The target is holo-ACP synthase from Nevskia.

Target sequence: MPAACSSACRQRLPRFARRWRRLARRLERAHLIHGIGTDLLRIERCEELYARQGERALSKLLMPEERAAVPQAKSIGYAIARAFAAKEAFVKALGTGFHGVSYQDVGALREAKQRPRLIFSAAMRARLEALGIVQAHLSFTDEAGMIIAFVVLECGDGSPASRKMPG

Starting nanobody (VHH), numbered sequentially along the chain: EVQLVESGGGLVQPGGSLRLSCAASGFTISNSIVYWVRQAPGKGLEWVSEINYHDGSIKYPDSVKGRFTISRDNAKNTLYLQMNSLRPEDTAVYYCAKPQDQSSQQVLGYRGQGTLVTVSS

A model of the two together, with the target as the first chain:
Amino acid sequence: MPAACSSACRQRLPRFARRWRRLARRLERAHLIHGIGTDLLRIERCEELYARQGERALSKLLMPEERAAVPQAKSIGYAIARAFAAKEAFVKALGTGFHGVSYQDVGALREAKQRPRLIFSAAMRARLEALGIVQAHLSFTDEAGMIIAFVVLECGDGSPASRKMPG
Amino acid sequence: EVQLVESGGGLVQPGGSLRLSCAASGFTISNSIVYWVRQAPGKGLEWVSEINYHDGSIKYPDSVKGRFTISRDNAKNTLYLQMNSLRPEDTAVYYCAKPQDQSSQQVLGYRGQGTLVTVSS
């Protein structure tokens, strides 16, 4: 009966237990990871996709911001691979699969000499706020013609009423 | 400093119209993705329109499509939301917003204080 005992114990705890409950709440806030996701793929597959589909691949798979960044990429295949891996890793970190998530809802950008970051549609930002997700981390590495994306989604205090983010 | 200031909210009867404005400072709206979201009493945040400067695309959810029109005036650095055929379920605080531009882990960017729209008889 661990769950029932845990609930009853919390309700009847003495003064020392109130101190423990405050500490536990602080630790929970400090350690809230919503989810983690990774995806690995061969860049060559994305080059082959572009060779077959051309601009349809870009319009289908890339957000407008990502499409605008394609000219600065190492190659079009690399641009598609980065974006696709990031989107897949994000969906895995979110934990719902692609149900209600389009490739146009999430993307990845990297400005010169800066860390890559996730970008989102307005619809996805509203959904992430409703889930209490306040930070999203993205990292890439590539080797031997492959790229991996790694995404971590962090919760804040869980309040959907938050209307302002730190600037 | 990025600032967004919404205005134009008020009380309106069902079927009526309102035009919301969002004065932007600290960035140029013609170089940014900008959007409108709303929060009805006791509900979560719902997006209602988005304009993307990269390709000029404009998007709406089905709940407002055909009734709401987003636009901007680049000379005034101002975003607009024209709301027609208003319904009681459109009652909400309306915010304009922009994503974070920098290398940032933050999911949400900036939004203003909001402007209240009440649709009621």
């Amino acid at each position: 009966m661990p769950a029932a005992c845990s609930s009853a114990c919390r309700q009847r705890l003495p003064r020392f237990a109130r101190r423990w409950r405050r500490l536990a709440r602080r630790l929970e806030r400090a350690h809230l990871i919503h989810g983690i996701g990774t995806d690995l793929l061969r860049i060559e597959r994305c080059e082959e996709l572009y060779a077959r589909q051309g601009e349809r691949a870009l319009s289908k798979l890339l957000m407008p911001e990502e499409r605008a960044a394609v000219p600065q990429a190492k190659s079009i295949g690399y641009a598609i691979a980065r974006a696709f891996a990031a989107k897949e890793a994000f969906v895995k970190a979110l934990g719902t699969g692609f149900h209600g998530v389009s490739y146009q809802d999430v993307g990845a950008l990297r400005e010169a000499k800066q860390r890559p970051r996730l970008i989102f549609s307005a619809a996805m930002r509203a959904r992430l706020e409703a889930l209490g997700i306040v930070q999203a981390h993205l990292s890439f590495t590539d080797e031997a013609g492959m790229i991996i994306a790694f995404v971590v989604l962090e919760c804040g205090d869980g309040s959907p009423a938050s209307r302002k983010m730190p600037g | 400093e990025v600032q967004l200031v919404e205005s134009g909210g008020g009380l309106v009867q069902p079927g009526g119209s309102l035009r919301l404005s969002c004065a932007a400072s600290g960035f140029t709206i013609s170089n940014s993705i900008v959007y409108w979201v709303r929060q009805a009493p006791g509900k979560g945040l719902e997006w209602v329109s988005e304009i993307n400067y990269h390709d000029g695309s404009i998007k709406y959810p089905d709940s407002v499509k055909g009734r709401f029109t987003i636009s901007r005036d680049n000379a005034k650095n101002t975003l607009y939301l024209q709301m027609n055929s208003l319904r009681p379920e459109d009652t909400a605080v309306y915010y304009c917003a922009k994503p974070q531009d920098q290398s940032s882990q933050q999911v949400l960017g900036y939004r203003g204080q909001g402007t209240l729209v009440t649709v009621s008889s």

All structures here are modelled, and every verdict on binding is a prediction drawn from them rather than a measurement.

## Design 1: Gln102 to Ser and Gln105 to Asn

Relative to the starting nanobody, Gln102 to Ser together with Gln105 to Asn makes the predicted interaction stronger. Both positions are in CDR3. Gln102 has a backbone hydrogen bond to target Arg117, whereas Ser102 makes no lasting contact in this model. Asn105, like the glutamine, pairs its backbone with target Ala136 and rests against His137, but it also hydrogen bonds to that histidine.

The shorter amide may be better placed for that bond, although this design cannot separate the two mutations. Both carry forward into the template, the best design so far, on which the next mutation is made.

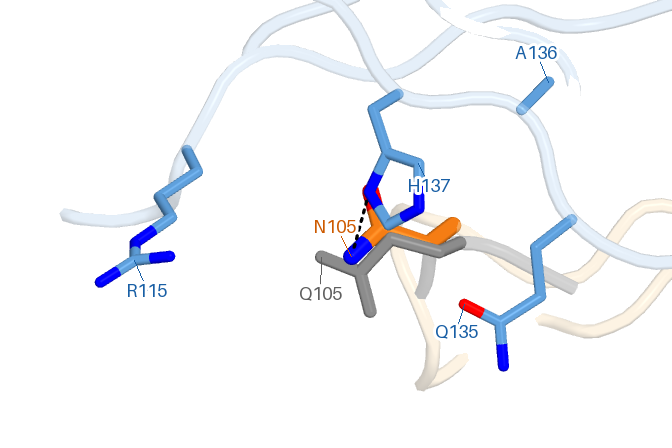
Gln105 to Asn, with the old side chain in gray, the new one in orange, and target Arg115, Gln135, Ala136 and His137 in blue. In every panel, a dashed line is a polar contact in that particular model; the discussion ignores those that don't recur across predictions.

## Design 2: Ser104 to Trp

With Ser104 to Trp in CDR3, predicted affinity goes down. The serine only grazes target Arg117, while the tryptophan lies against both Arg115 and Arg117. An aromatic ring beside arginine is often favorable, so the added contact does not explain the loss. The loop may pay a price to accommodate so large a group. Ser104 stays.

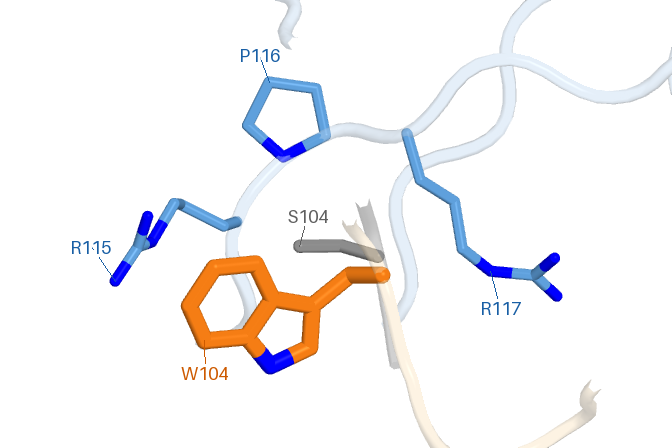
Ser104 to Trp beside target Arg115, Pro116 and Arg117.

## Design 3: Asp55 to Pro

Following Asp55 to Pro, the nanobody is expected to bind much less tightly. In the template, this CDR2 aspartate sits against target Pro64, but the mutant cannot be placed reliably on the target. Proline removes a charge and a backbone NH and restricts the backbone angles, any of which could unsettle the loop. The template keeps Asp55.

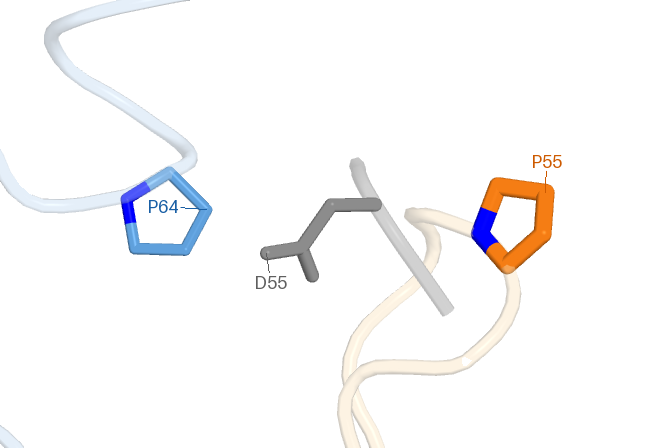
Asp55 to Pro near target Pro64, with the variant laid onto the template's pose.

## Design 4: Tyr35 to Met

The Tyr35 to Met variant is predicted to bind far less strongly. Tyr35, in CDR1, leans on Ala122 and Arg125 in a target helix. With methionine there, the model finds no convincing arrangement of the complex. A flexible thioether chain is plausibly a poor substitute for a broad, rigid ring against this helix, and the mutation is dropped.

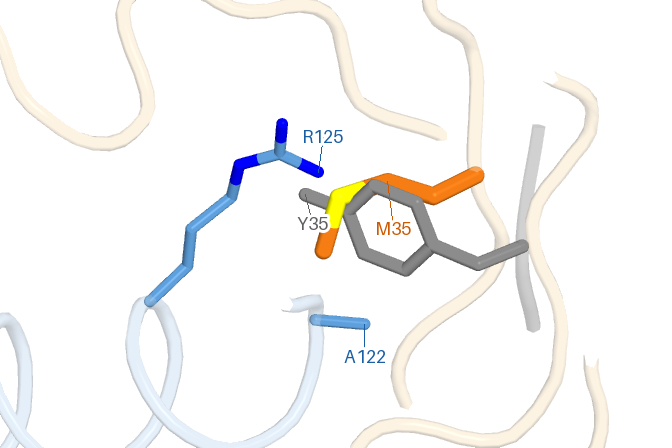
Tyr35 to Met with target Ala122 and Arg125.

## Design 5: Tyr35 to Asn

Compared with the template, Tyr35 to Asn weakens the modelled interaction. Asparagine still touches target Ala122 but no longer reaches Arg125, and binder Val107 loses a backbone hydrogen bond to that arginine. Binder Glu50 gains a salt bridge to target Arg125 and binder Leu45 meets target Ala126, yet these do not make up the difference. Both replacements at 35 point to a role for the tyrosine's size and shape, and Tyr35 stays.

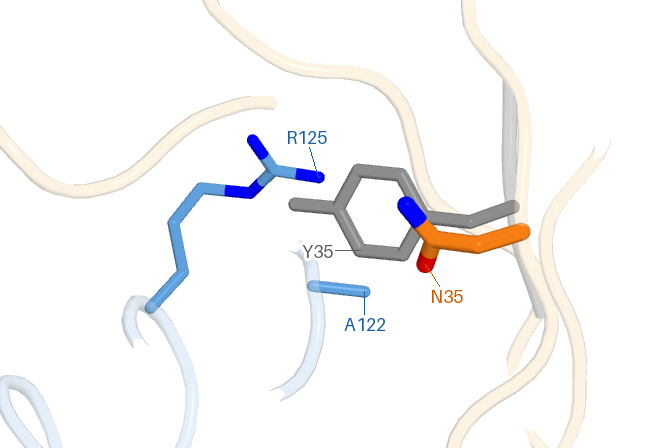
Tyr35 to Asn with target Ala122 and Arg125.

## Design 6: His54 to Leu

His54 to Leu moves predicted affinity up. Both side chains lie on target Pro64 and Glu65, so this CDR2 position keeps its partners. Leucine may simply be a better nonpolar match for the proline ring and the methylenes of the glutamate. Over in CDR3, Val107 also picks up contact with target Phe120, which could contribute. Leu54 joins the template.

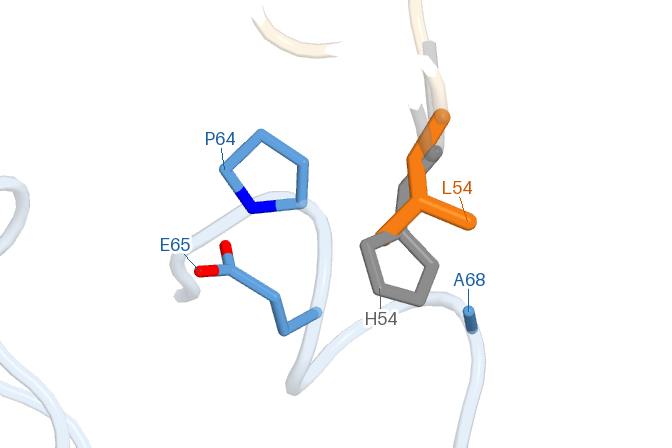
His54 to Leu beside target Pro64, Glu65 and Ala68.

## Design 7: Asp55 to Lys and Ser102 to Asp

After Asp55 to Lys and Ser102 to Asp, binding is expected to be much weaker. In the current template, Asp55 touches target Pro64, while Ser102 now rests on target Glu111, hydrogen bonds to it, and has a backbone hydrogen bond to Arg117. The double mutant has no dependable binding geometry to compare.

Lysine reverses a charge in CDR2, and Asp102 would bring a carboxylate close to target Glu111. Either could do the damage, and neither is kept.

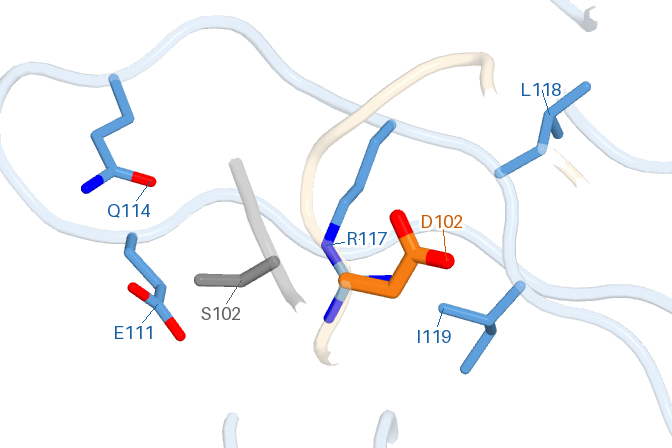
Ser102 to Asp near target Glu111, Gln114 and Arg117, with the variant laid onto the template's pose.

## Design 8: Ser104 to Arg

The Ser104 to Arg variant binds less strongly in the prediction. Where serine just brushes target Arg117, arginine forms a salt bridge with target Glu111. It also presses its positive charge up against Arg117, and the nanobody shifts on the target. Repulsion may offset the salt bridge, but since neutral tryptophan also loses here, bulk is the simpler shared explanation. The template retains serine.

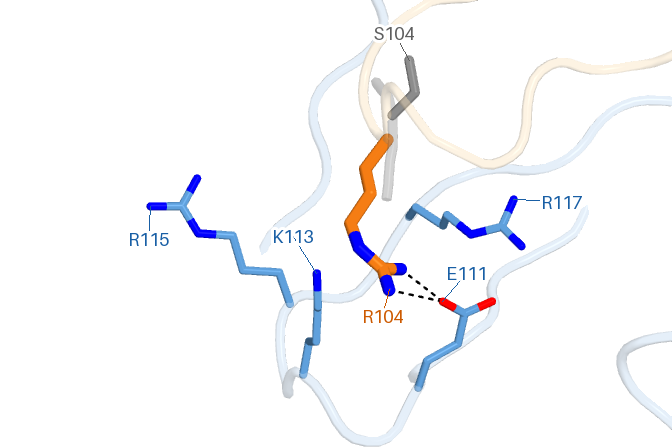
Ser104 to Arg among target Glu111, Lys113, Arg115 and Arg117.

## Design 9: Glu50 to Thr and Asp55 to Gly

Against the template, Glu50 to Thr plus Asp55 to Gly makes the computed interaction far weaker. Both are in CDR2, where Glu50 lies against target Ala122 and hydrogen bonds to its backbone, and Asp55 meets target Pro64. The mutant's placement is too uncertain to read contacts from. Threonine is probably too short to reproduce the glutamate's bond, and glycine may loosen the loop, but their effects are mixed here. Both are discarded.

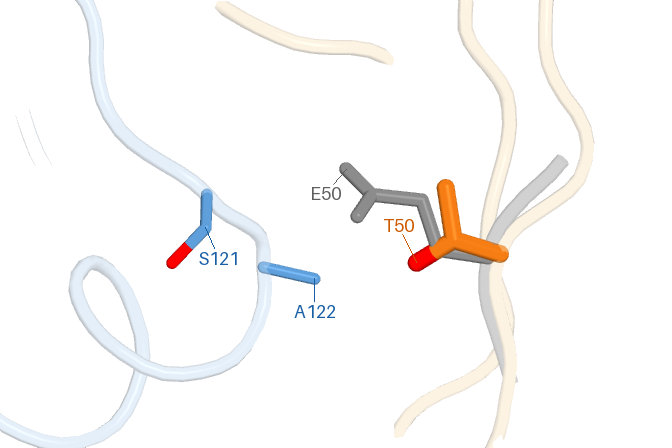
Glu50 to Thr near target Ser121 and Ala122, with the variant laid onto the template's pose.

## Design 10: Asn52 to Ile and Val107 to Trp

With Asn52 to Ile and Val107 to Trp, predicted affinity falls sharply, and no trustworthy complex emerges. In the template, CDR2 Asn52 touches target Pro64 and hydrogen bonds to Glu65. CDR3 Val107 nestles among target Phe120, Leu128, Val134 and Gln135, pairing its backbone with Val134.

An isoleucine side chain cannot hydrogen bond, and tryptophan may overfill a largely hydrophobic recess that suits valine. Either change could account for the loss. The template is unchanged.

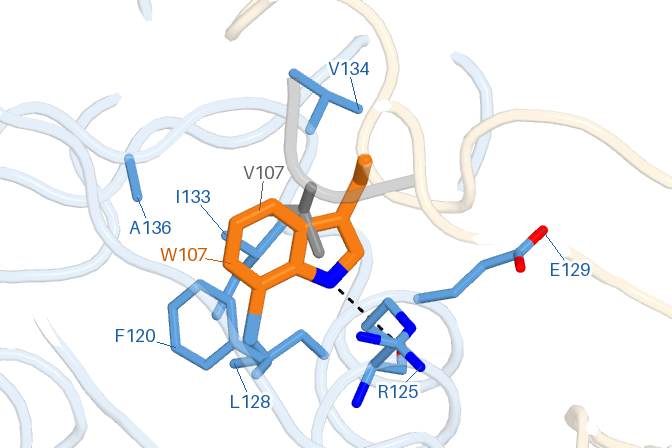
Val107 to Trp with target Phe120, Leu128, Ile133, Val134 and their neighbors.

## Design 11: Asp55 to Trp

Following Asp55 to Trp, the nanobody is expected to hold the target much less tightly. The aspartate's contact with target Pro64 gives way to a model with no well-defined docking. Tryptophan often stacks well on proline, but nothing suggests that it does here. This part of CDR2 may need a small polar side chain to keep its shape, and Asp55 remains.

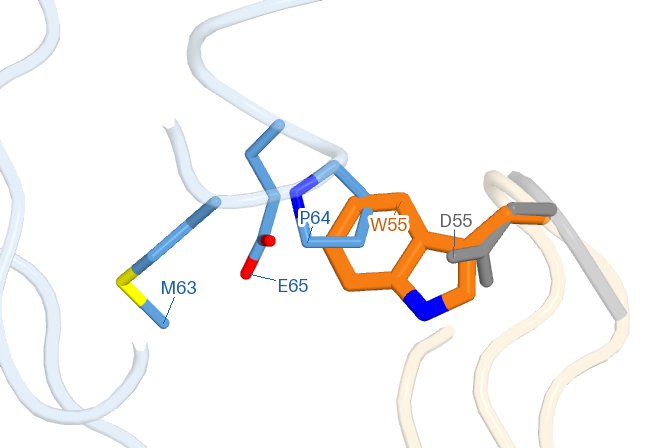
Asp55 to Trp near target Met63, Pro64 and Glu65, with the variant laid onto the template's pose.

## Design 12: Leu54 to Val

The Leu54 to Val variant is predicted to bind about as strongly as the template. Valine covers the same target residues, Pro64 and Glu65, despite being one carbon smaller. Taken with the histidine comparison, this suggests that aliphatic character matters more here than exact length. With no clear gain, the template keeps leucine.

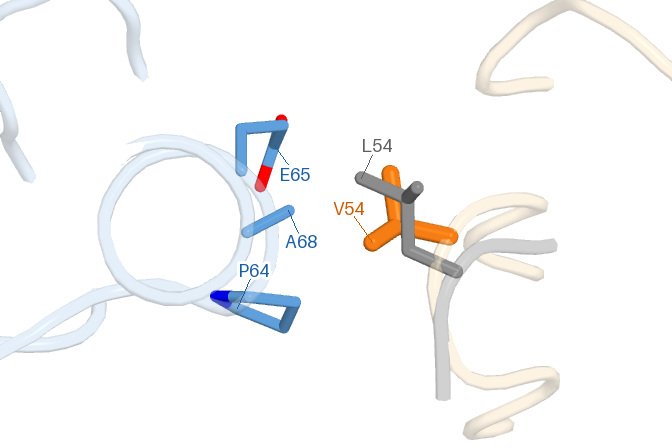
Leu54 to Val beside target Pro64, Glu65 and Ala68.

## Design 13: Gln100 to Pro

Relative to the template, Gln100 to Pro strengthens the predicted interaction. This CDR3 glutamine has only a glancing contact with target Arg117, whereas proline settles against target Arg125. In exchange, binder Tyr35 and Pro99 lose their close contact with Arg125, and binder Val107 loses target Phe120.

Contacts alone therefore do not explain the gain. One reading is that proline stiffens CDR3 in a useful shape while offering its ring to the arginine side chain. Pro100 goes into the template.

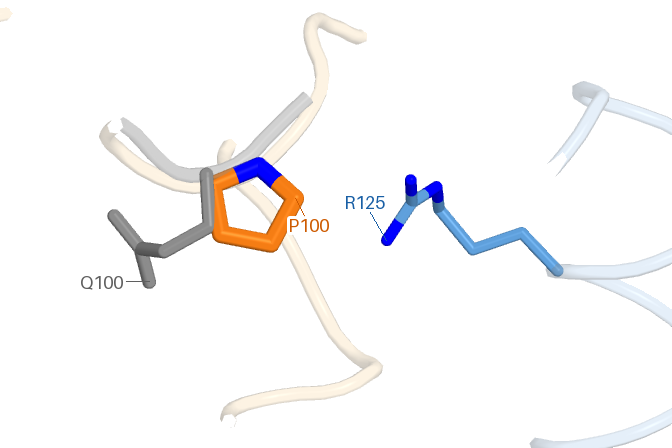
Gln100 to Pro next to target Arg125.

## Design 14: Asp55 to Gly

Asp55 to Gly on its own lowers predicted affinity. Glycine makes no persistent contact with the target, and nearby binder Asn52 also comes away from target Pro64. That fits the idea that aspartate helps organize CDR2, as does the poor showing of proline and tryptophan here.

The loss is smaller than when glycine is paired with Glu50 to Thr, which hints that Glu50 matters too, although the templates differ. Asp55 is retained.

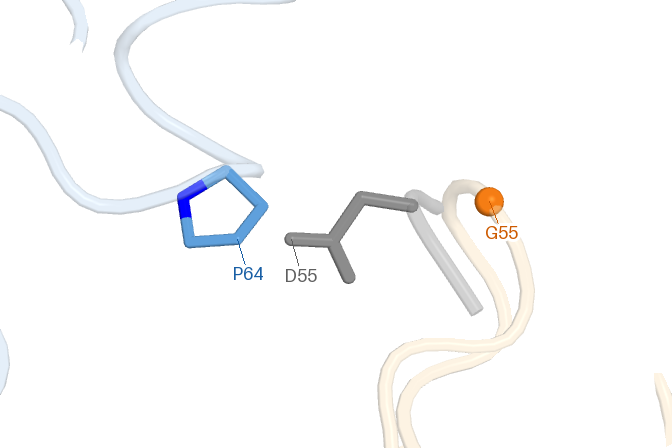
Asp55 to Gly next to target Pro64.

## Design 15: Ser102 to Gln

After Ser102 to Gln, the nanobody is expected to bind about as tightly as the template. Serine touches target Glu111 and has a backbone hydrogen bond to Arg117, while the restored glutamine only skims target Leu109, Glu111 and Arg117. Those serine contacts seem to add little. By inference, Asn105 is the likelier source of the gain in Design 1, though the background has since changed. Ser102 stays.

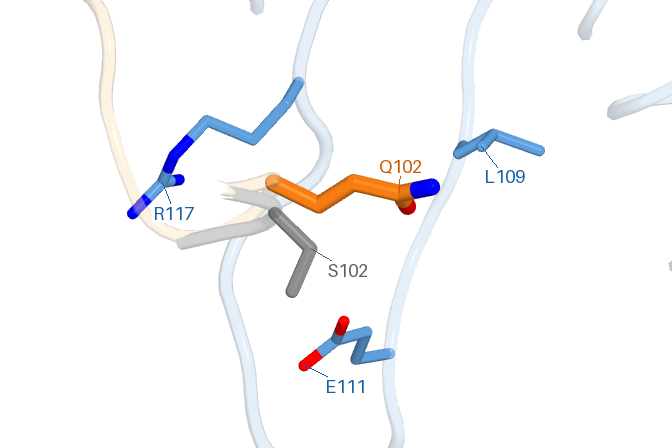
Ser102 to Gln with target Leu109, Glu111 and Arg117.

## Design 16: Pro99 to Asn

The Pro99 to Asn variant is computed to bind far less strongly. Either residue makes only marginal contact with target Arg125. Elsewhere, binder Tyr35 regains that arginine and binder Ser102 leaves target Glu111, small changes that do not account for so large a drop. Pro99 may act by constraining the base of CDR3, and it remains in the template.

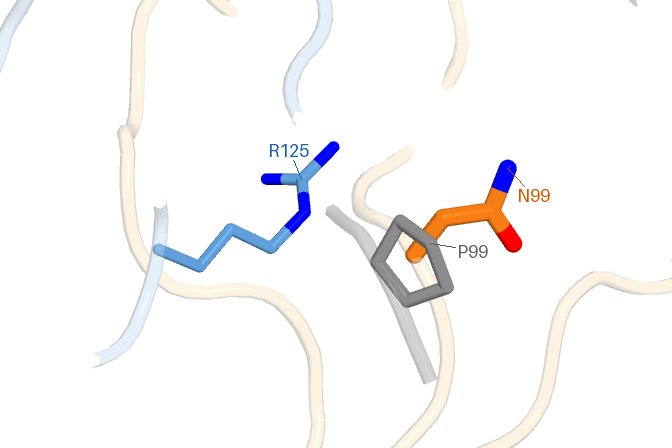
Pro99 to Asn near target Arg125.

## Design 17: Asn52 to Tyr and Gln106 to Ser

Together, Asn52 to Tyr and Gln106 to Ser make the modelled interaction much weaker. Tyr52 lies across target Pro64 and Glu65, and a hydrogen bond to the Glu65 backbone replaces the asparagine's bond to that residue. Around it, binder Ile33 loses target Glu65 and binder Asp55 loses target Pro64.

In CDR3, Gln106 is only loosely associated with target Arg125, Val134 and Gln135, and serine keeps the last two, while binder Leu108 gains contact with Val134. The large ring may be displacing its neighbors from the target, but a cost from Ser106 cannot be excluded. Neither mutation is kept.

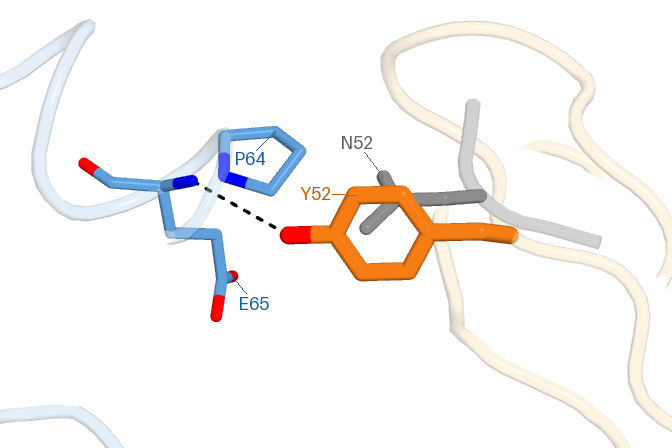
Asn52 to Tyr beside target Pro64 and Glu65.

## Design 18: Asp101 to Pro

With Asp101 to Pro, predicted affinity is essentially flat. The aspartate hardly reaches target Arg117, and proline has no consistent partner. Binder Leu45 gains target Ala126, while binder Ser102 loses target Glu111. This CDR3 position appears to tolerate proline without benefiting from it, so Asp101 stays.

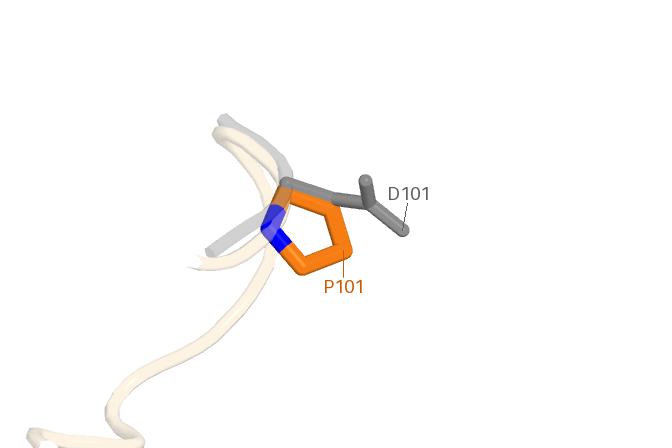
Asp101 to Pro, with no target residue close enough to be drawn.

## The best design and what the target wants

Design 13 ranks highest, carrying His54 to Leu, Gln100 to Pro, Gln102 to Ser and Gln105 to Asn. It is predicted to bind far better than the starting nanobody, and its interface is modelled with confidence.

Final sequence: EVQLVESGGGLVQPGGSLRLSCAASGFTISNSIVYWVRQAPGKGLEWVSEINYLDGSIKYPDSVKGRFTISRDNAKNTLYLQMNSLRPEDTAVYYCAKPPDSSSNQVLGYRGQGTLVTVSS

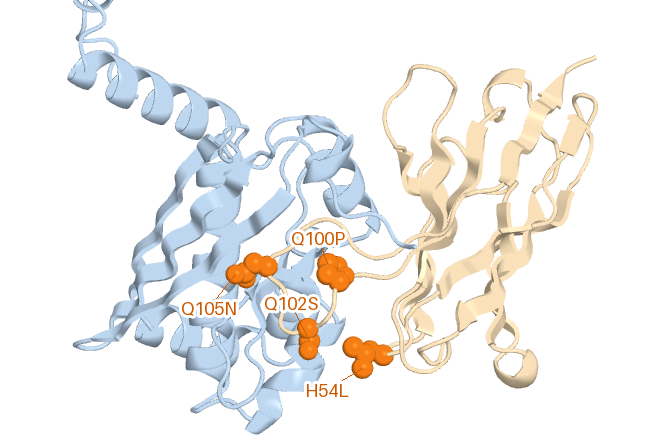
The whole final complex, with the target in pale blue, the binder in pale orange and the side chains that differ from the start as orange spheres.

The predictions favor a CDR3 that pairs its backbone with the target strand at Val134 and Ala136. Binder Asn105 adds a short amide beside target His137, and Val107 supplies a compact hydrophobic group against target Leu128, Ile133 and Val134, although it is only varied alongside another mutation. Prolines are favored at binder positions 99 and 100, and a small serine at 104. Positions 101 and 102 look more forgiving, accepting proline and glutamine respectively.

Against target Pro64 and Glu65, the favored CDR2 has leucine or valine at 54, aspartate at 55 and, on the evidence of paired mutations, a hydrogen-bonding asparagine at 52. The target helix from Ala122 to Glu129 is best met by tyrosine at binder position 35 and probably glutamate at 50. Binder Leu45, Trp47 and Leu108 also line this helix, and Arg111 forms a salt bridge to target Glu129, but their importance is untested.

The models argue against replacing binder Tyr35, Asp55 or Pro99, against bulk at 104 and, less certainly, against large aromatics at 52 and 107. They favor compact side chains that appear to preserve the loop shapes, even where a larger residue offers more contact or a new salt bridge.